Side-chain replacements in a minibinder against a pyridoxal phosphate biosynthetic protein

A lone tryptophan, set on a strand among prolines, small residues and scattered acidic side chains, was the most distinctive residue of this binding site. It belonged to the target, a pyridoxal phosphate biosynthetic protein from Rhodobacterales, which a 65-residue minibinder met with two helices. Binding was never measured, and all the structures and outcomes described here were computed predictions.

Target sequence: MTPIQMLRPAALAACLALPLPLAAQSVGECDWRARADAIPEPWEAHTMTFANGEVRIALLDTIEPAMVPFHLLVLAPPYDLVGGRTCRVVSWEGTRGFYGLSLEGVTAEYDPAVGLRLQLPAAVPDADGRETPMWLSVTINQATGQVGAALTPDY

Starting binder sequence: QKRSPAAEQSEREFRELFQERKAALAAAGGDKEKRKEVYKEFAEKWKEFFQRYKERKAADARRNQ

The predicted pose of the binder on its target:
């Protein structure tokens, strides 16, 4: 008879599962932010196309909230049964827009791993309400309709 | 890693462009015609900035060779 066993080596490692910030933050389906009358005039400065017209983007200015009114509209393949494109809105946080966003200076490249990658100038407020320049990177997979967004520090 | 003076200048101009446009839009309020003029003006200012930005990046690349 052997009653052994009194020990157990249990070191509990507290798991600090820190979430990685943000990559899918602020990409949603088109809703009230994406009204056609939110695209500023002149239209040619605030709309662009890529991939032979299959991908279309536009600046959206919702006017309110006045601090963060800017969003990016993305229209891209795939198409639904009635020919509608995938429609997404890119915002800074949830449905709050960017402090600043400009389609001037957008660059585009194709990355076989993710699809079309766009990069464009943006700004977000800091804790004191001051703008912080950032690059907004947007990836668009035309086969799946996946749109991703991330902000990186400038410049 | 230290940023070059050209990169610091570009960041200042980038920030100023967003600030200036935001102020002009605030002054225009809900006036659609004034807002349109602001957007037209700043589309041109952004083009000019990106011409300078590209030149600064190229100049930095030459100095680092």
């Amino acid at each position: 008879m052997t009653p052994i066993q009194m020990l157990r080596p249990a070191a509990l490692a507290a798991c600090l599962a820190l979430p990685l910030p943000l990559a899918a933050q602020s990409v949603g389906e088109c809703d009230w932010r994406a009204r056609a009358d939110a695209i500023p005039e002149p239209w040619e400065a605030h709309t662009m196309t890529f991939a032979n017209g299959e991908v279309r983007i536009a600046l959206l200015d919702t006017i309110e909230p006045a601090m963060v009114p800017f969003h990016l509209l993305v229209l891209a393949p795939p198409y639904d049964l009635v020919g509608g494109r995938t429609c997404r809105v890119v915002s800074w946080e949830g449905t709050r827009g960017f402090y600043g966003l400009s389609l001037e200076g957008v660059t585009a490249e194709y990355d076989p791993a993710v699809g079309l990658r766009l990069q464009l100038p943006a700004a977000v407020p800091d804790a004191d309400g001051r703008e912080t320049p950032m690059w907004l990177s947007v990836t668009i997979n035309q086969a799946t309709g996946q749109v991703g967004a991330a902000l990186t520090p400038d410049y | 890693q230290k940023r070059s003076p050209a990169a610091e200048q570009s960041e200042r101009e980038f920030r100023e462009l967003f600030q200036e446009r935001k102020a002009a839009l605030a002054a225009a309020g809900g006036d659609k015609e004034k807002r349109k003029e602001v957007y037209k003006e700043f589309a041109e200012k952004w083009k000019e900035f990106f011409q300078r930005y590209k030149e600064r990046k190229a100049a930095d690349a030459r100095r680092n060779q």

Each mutant was made from the running best, initially the starting design, and compared with it. The first carried L25Y, on binder helix 1, where the leucine had only grazed target F70. The variant was predicted to bind far less tightly, and it could not be placed reliably on the target. The larger, stiffer ring may have lacked room, but there were no dependable contacts to confirm this.

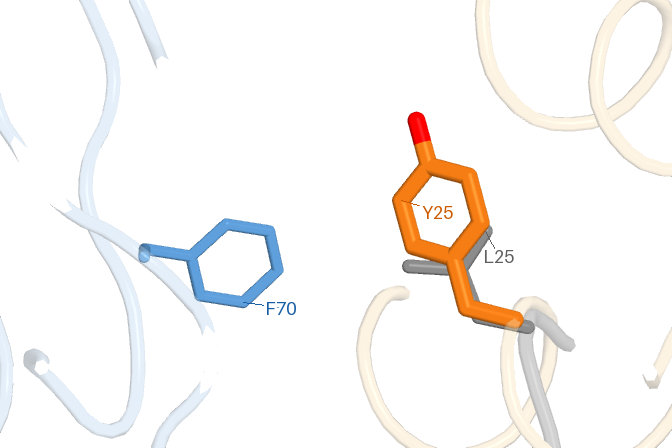
L25Y laid onto the earlier pose near target F70, with the old side chain gray, the new one orange and the target blue. Only one of the repeated predictions is pictured each time, with dashes for its possible hydrogen bonds; only those that persist from model to model count as bonds in the text.

The next mutant combined R21Y on helix 1 with K47Y on helix 2. The arginine had hydrogen-bonded to the backbone of target L101, and the lysine had rested against target E104. The predicted grip was much looser than before. No trustworthy pose emerged; losing the backbone bond or a positive charge near the glutamate could each have contributed.

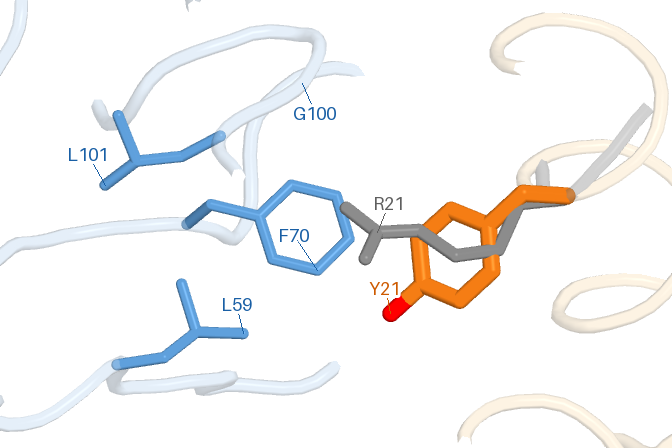
R21Y laid onto the earlier pose, with target L59, F70, G100 and L101.

R15D replaced a helix 1 arginine that had lain against target E131 and P133. In a word, the prediction was worse. The aspartate still touched E131 but no longer reached P133, so a shorter reach and repulsion between neighboring negative charges were the likely causes.

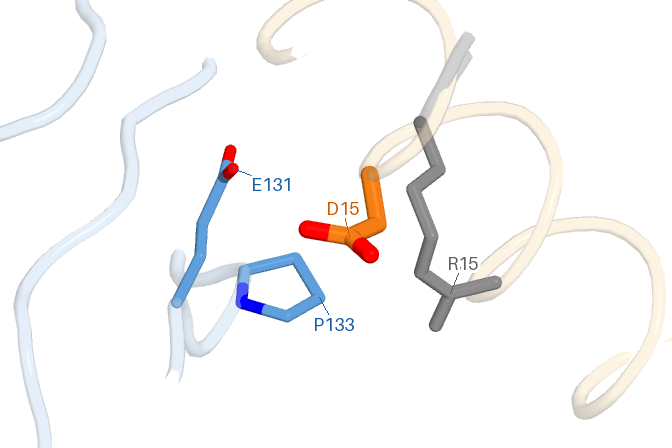
R15D beside target E131 and P133.

F18Y came together with K36Y. On helix 1, the phenylalanine had covered target G100, L101, S102, P121, A122 and A123, while the helix 2 lysine had formed a salt bridge with target E41. The model indicated severely impaired binding and gave no convincing placement. A hydroxyl forced into a snug patch could have been responsible, as could the loss of the lysine's charge.

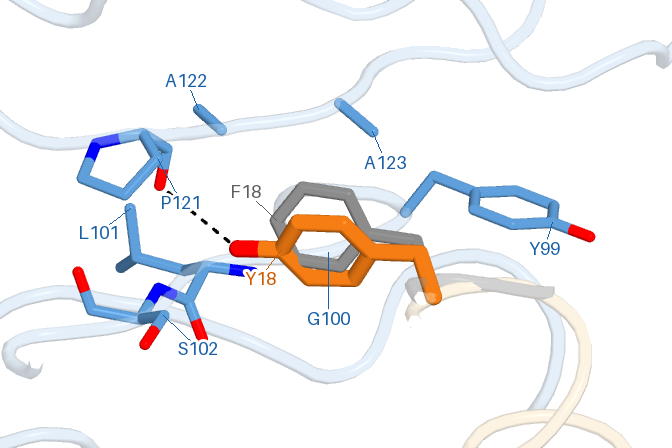
F18Y among target Y99 to S102 and P121 to A123.

F18M changed the same phenylalanine on its own. This variant was expected to bind less tightly than the running best. Methionine kept only target G100 and L101, and binder W46 lost target P121, although some contacts appeared elsewhere. A flexible chain probably covered these strands less well than a broad, flat ring.

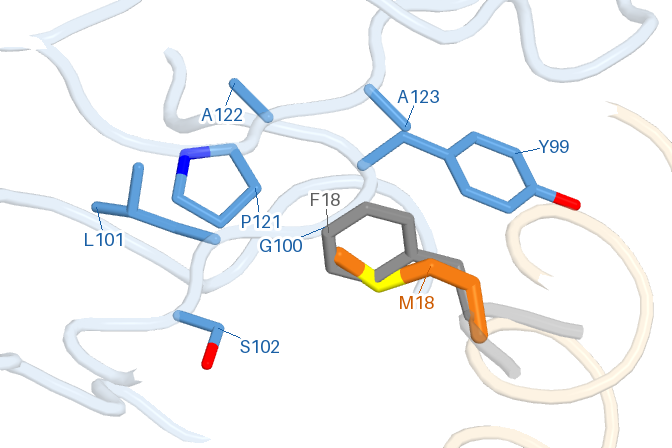
F18M among target Y99 to S102 and P121 to A123.

R35N and F50M both lay on helix 2. The arginine had paired with target D61 and touched I63, and the phenylalanine had contacted target E104, G105, P121 and W135. The computed hold on the target was far weaker, and the binding position became uncertain. Asparagine could not preserve a salt bridge, which offered one explanation, but the missing ring may also have mattered.

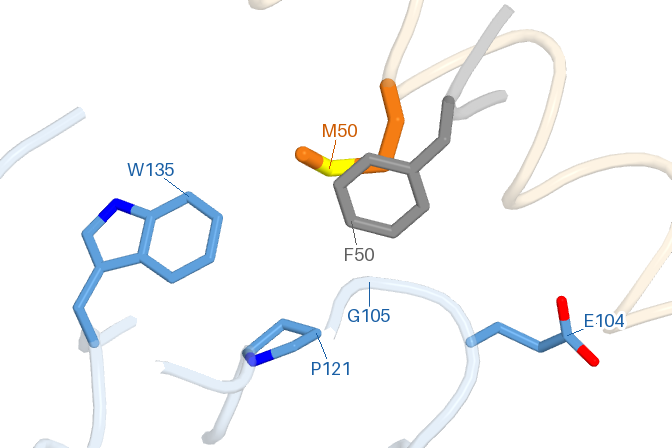
F50M with target E104, G105, P121 and W135.

Another mutant joined F18M, at the target's strand patch, with K47E, at the lysine beside target E104. Put briefly, the prediction was much worse. No reliable arrangement was found. Since F18M alone had cost less, placing an acid near E104 plausibly added to the damage.

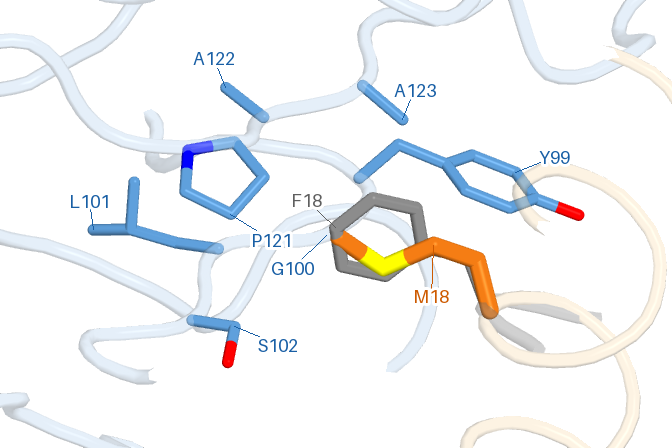
F18M, from the pair with K47E, among target Y99 to S102 and P121 to A123.

Y39R and F50V replaced two aromatic residues of helix 2. The tyrosine had nestled against target P40, H46 and F70 and hydrogen-bonded to D61, while the phenylalanine had reached the patch around target W135. Modelled binding was greatly impaired, leaving no credible pose to inspect. Removing both rings may have loosened two separate parts of the interface, but their shares could not be separated.

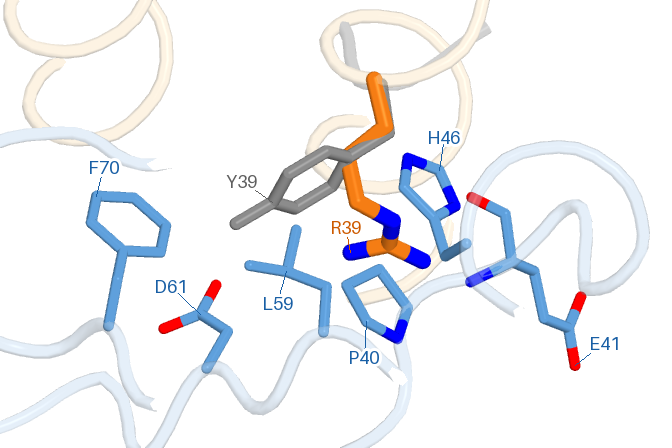
Y39R laid onto the earlier pose, with target P40, H46, D61 and F70.

S10N, again made from the starting design, changed a helix 1 serine that had no lasting contact with the target. The variant was predicted to bind far more tightly, and it became the running best. The asparagine lay against target Y155, the last residue of the chain, and hydrogen-bonded to its backbone. Binder A7 also reached Y155, and binder Y53 gained a hydrogen bond to target W135, while a few other contacts lapsed. The longer polar side chain probably helped engage the target's tail.

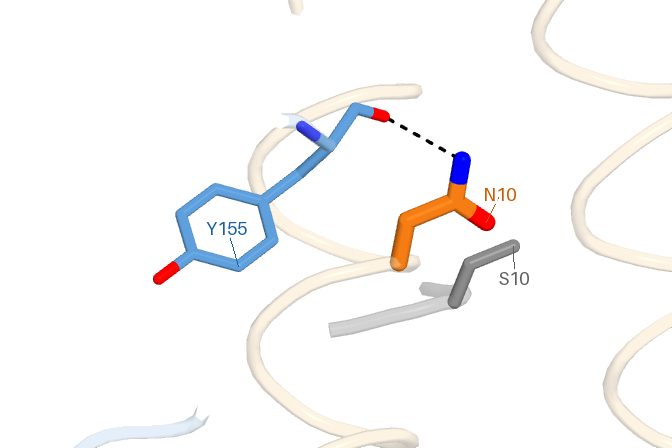
S10N beside target Y155.

F14M and K22R were then added to helix 1. In the S10N design, the phenylalanine had touched target P121, P133, M134, W135 and Y155, and the lysine had formed a salt bridge with target E131. The predicted grip was tighter than before, and both replacements were carried forward with S10N. Methionine retained only P133 and W135, whereas arginine kept the salt bridge and added packing and a hydrogen bond with target Y99. That suited arginine's ability to serve several partners, but neither replacement was tested alone. Binder N10 also let go of target Y155 as binder R3 bonded to the backbone of target D154, so the tail was now held differently.

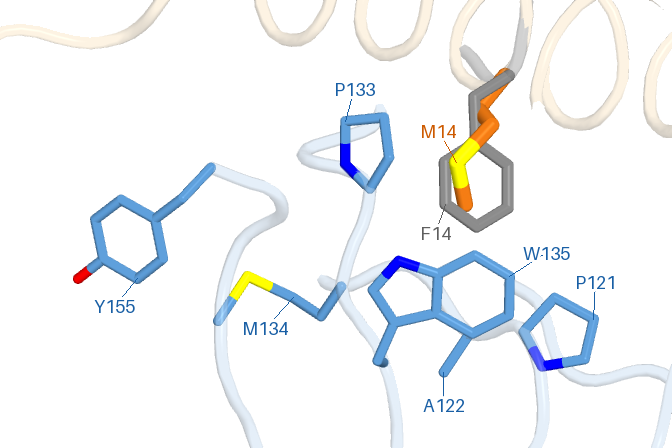
F14M with target P121, P133, M134, W135 and Y155.

K32R altered a helix 2 lysine that had formed a salt bridge with target E41. The predicted effect, in a word, was neutral, and the running best stood. Arginine made the same bridge, suggesting that either positive side chain would serve.

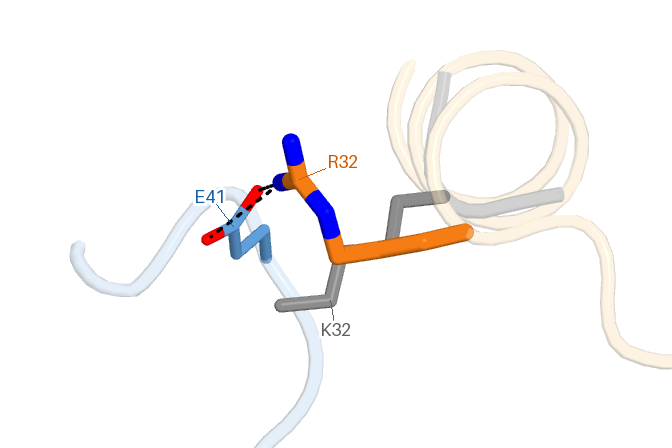
K32R beside target E41.

K36A and Y39H followed on the same helix. The lysine had leaned on target E41 and P42, and the tyrosine had touched target P40 and H46 while bonding to D61. The model showed essentially unaltered binding, and the pair was not kept. Alanine scarcely reached E41, but histidine preserved the D61 hydrogen bond and sat against target P40 and F70. A smaller polar ring apparently could do the tyrosine's job.

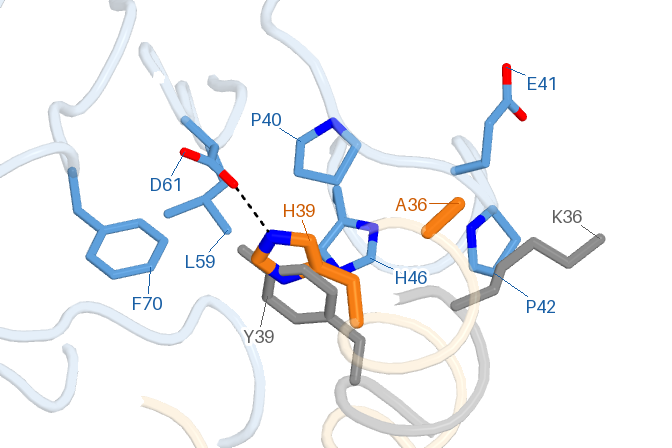
Y39H and K36A with target P40, E41, P42, H46, D61 and F70.

K32R, at the lysine paired with target E41, was next combined with Q51K, at a helix 2 glutamine without a steady partner. This variant was expected to bind about as well as the running best, which stayed in place. The new lysine found no partner either, and the arginine now merely brushed E41, hinting that this salt bridge contributed little.

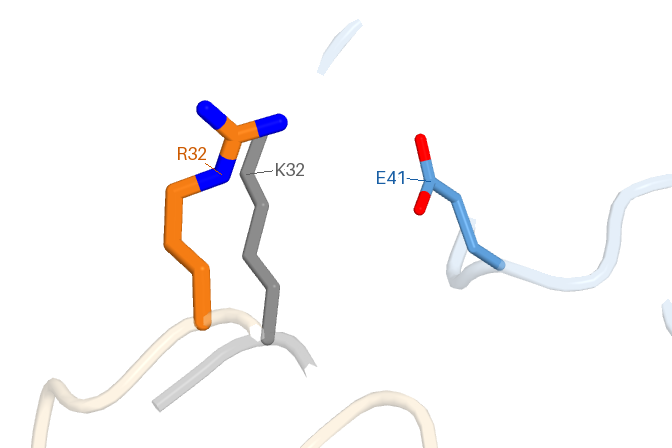
K32R, from the pair with Q51K, beside target E41.

F50M and Y53R changed the far end of helix 2. By now the phenylalanine only skimmed target W135, while the tyrosine lay against W135 and hydrogen-bonded to target D154. The computed grip was about the same as before, and neither replacement was adopted. Both new side chains touched W135, and the arginine formed a salt bridge with D154 as binder K57 lost its own. The gains and losses seemed to cancel.

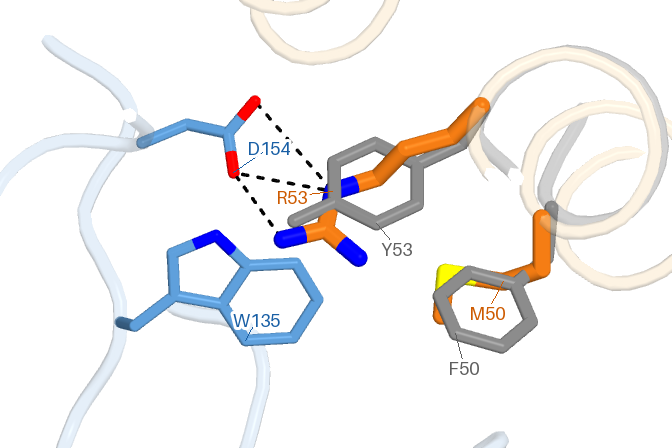
Y53R and F50M with target W135 and D154.

R35K and A43L were also on helix 2, where the arginine had bridged to target D61 and touched I63, and the alanine had sat against target E104. In short, the prediction was far worse. Lysine lost the bridge and hardly reached I63, while leucine contacted target A45 as well as E104. Position 35 may have needed arginine's reach and forked tip, which asparagine had also lacked, or the bulkier leucine may have disturbed the helix's seating.

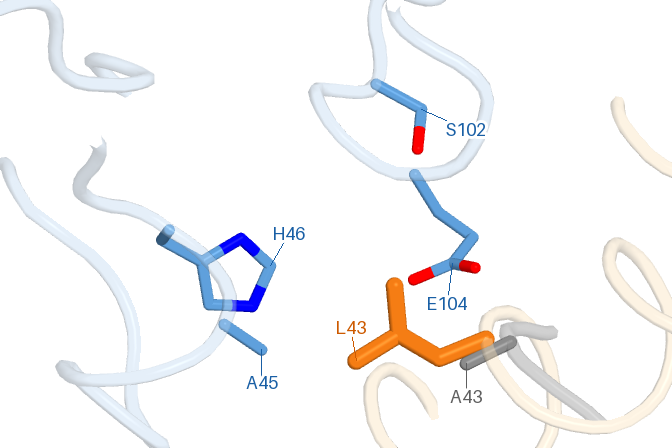
A43L with target A45, H46, S102 and E104.

R15N replaced the helix 1 arginine that lay along target E131 and P133 and now bonded to the E131 backbone, despite the nearby positive charge of target R130. The model indicated impaired binding. Asparagine kept only P133, and binder R22 lost its hydrogen bond to target Y99. Because a neutral residue had fared poorly here, like aspartate earlier, arginine's long, positive side chain probably offered more than an escape from repulsion by E131.

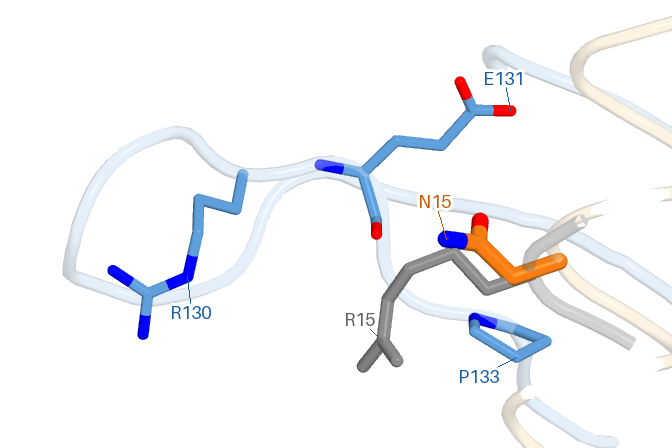
R15N with target R130, E131 and P133.

The best design overall carried S10N, F14M and K22R. It was predicted to bind far better than the starting design, with a confidently modelled interface.

Final binder sequence: QKRSPAAEQNEREMRELFQERRAALAAAGGDKEKRKEVYKEFAEKWKEFFQRYKERKAADARRNQ

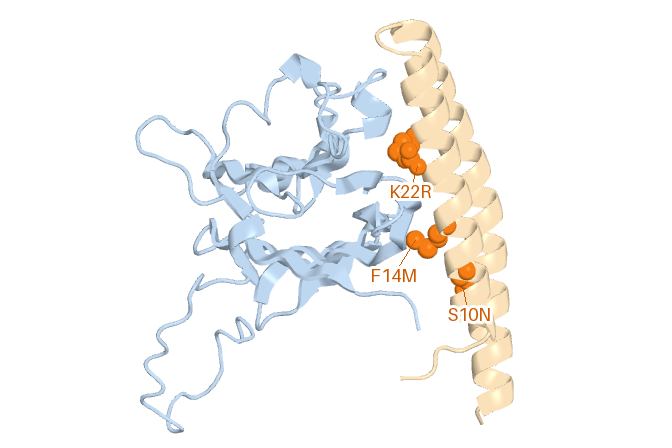
The whole final complex, with the target pale blue, the binder pale orange and the side chains changed by S10N, F14M and K22R as orange spheres.

On binder helix 1, the predictions favored phenylalanine at 18 over the target strands around G100 and P121, and arginine at 15 along target E131 and P133. They also favored asparagine at 10 near the target's tail, although its direct contact did not persist. Those preferences rested on single replacements, whereas methionine at 14 and arginine at 22 were favored only as a pair. Other paired replacements suggested keeping binder R21 against the backbone of target L101, and meeting target D61 with binder R35 and a hydrogen-bonding ring at 39. Binder positions 32, 36, 50, 51 and 53 tolerated some variation in the final design.

The changes to avoid, by these predictions, were short polar side chains at binder position 15, methionine at 18, tyrosine at 25 and probably an acid at 47. Shortening position 35, enlarging 43 or removing the rings at 39 and 50 together also looked risky, though each was seen only in double mutants.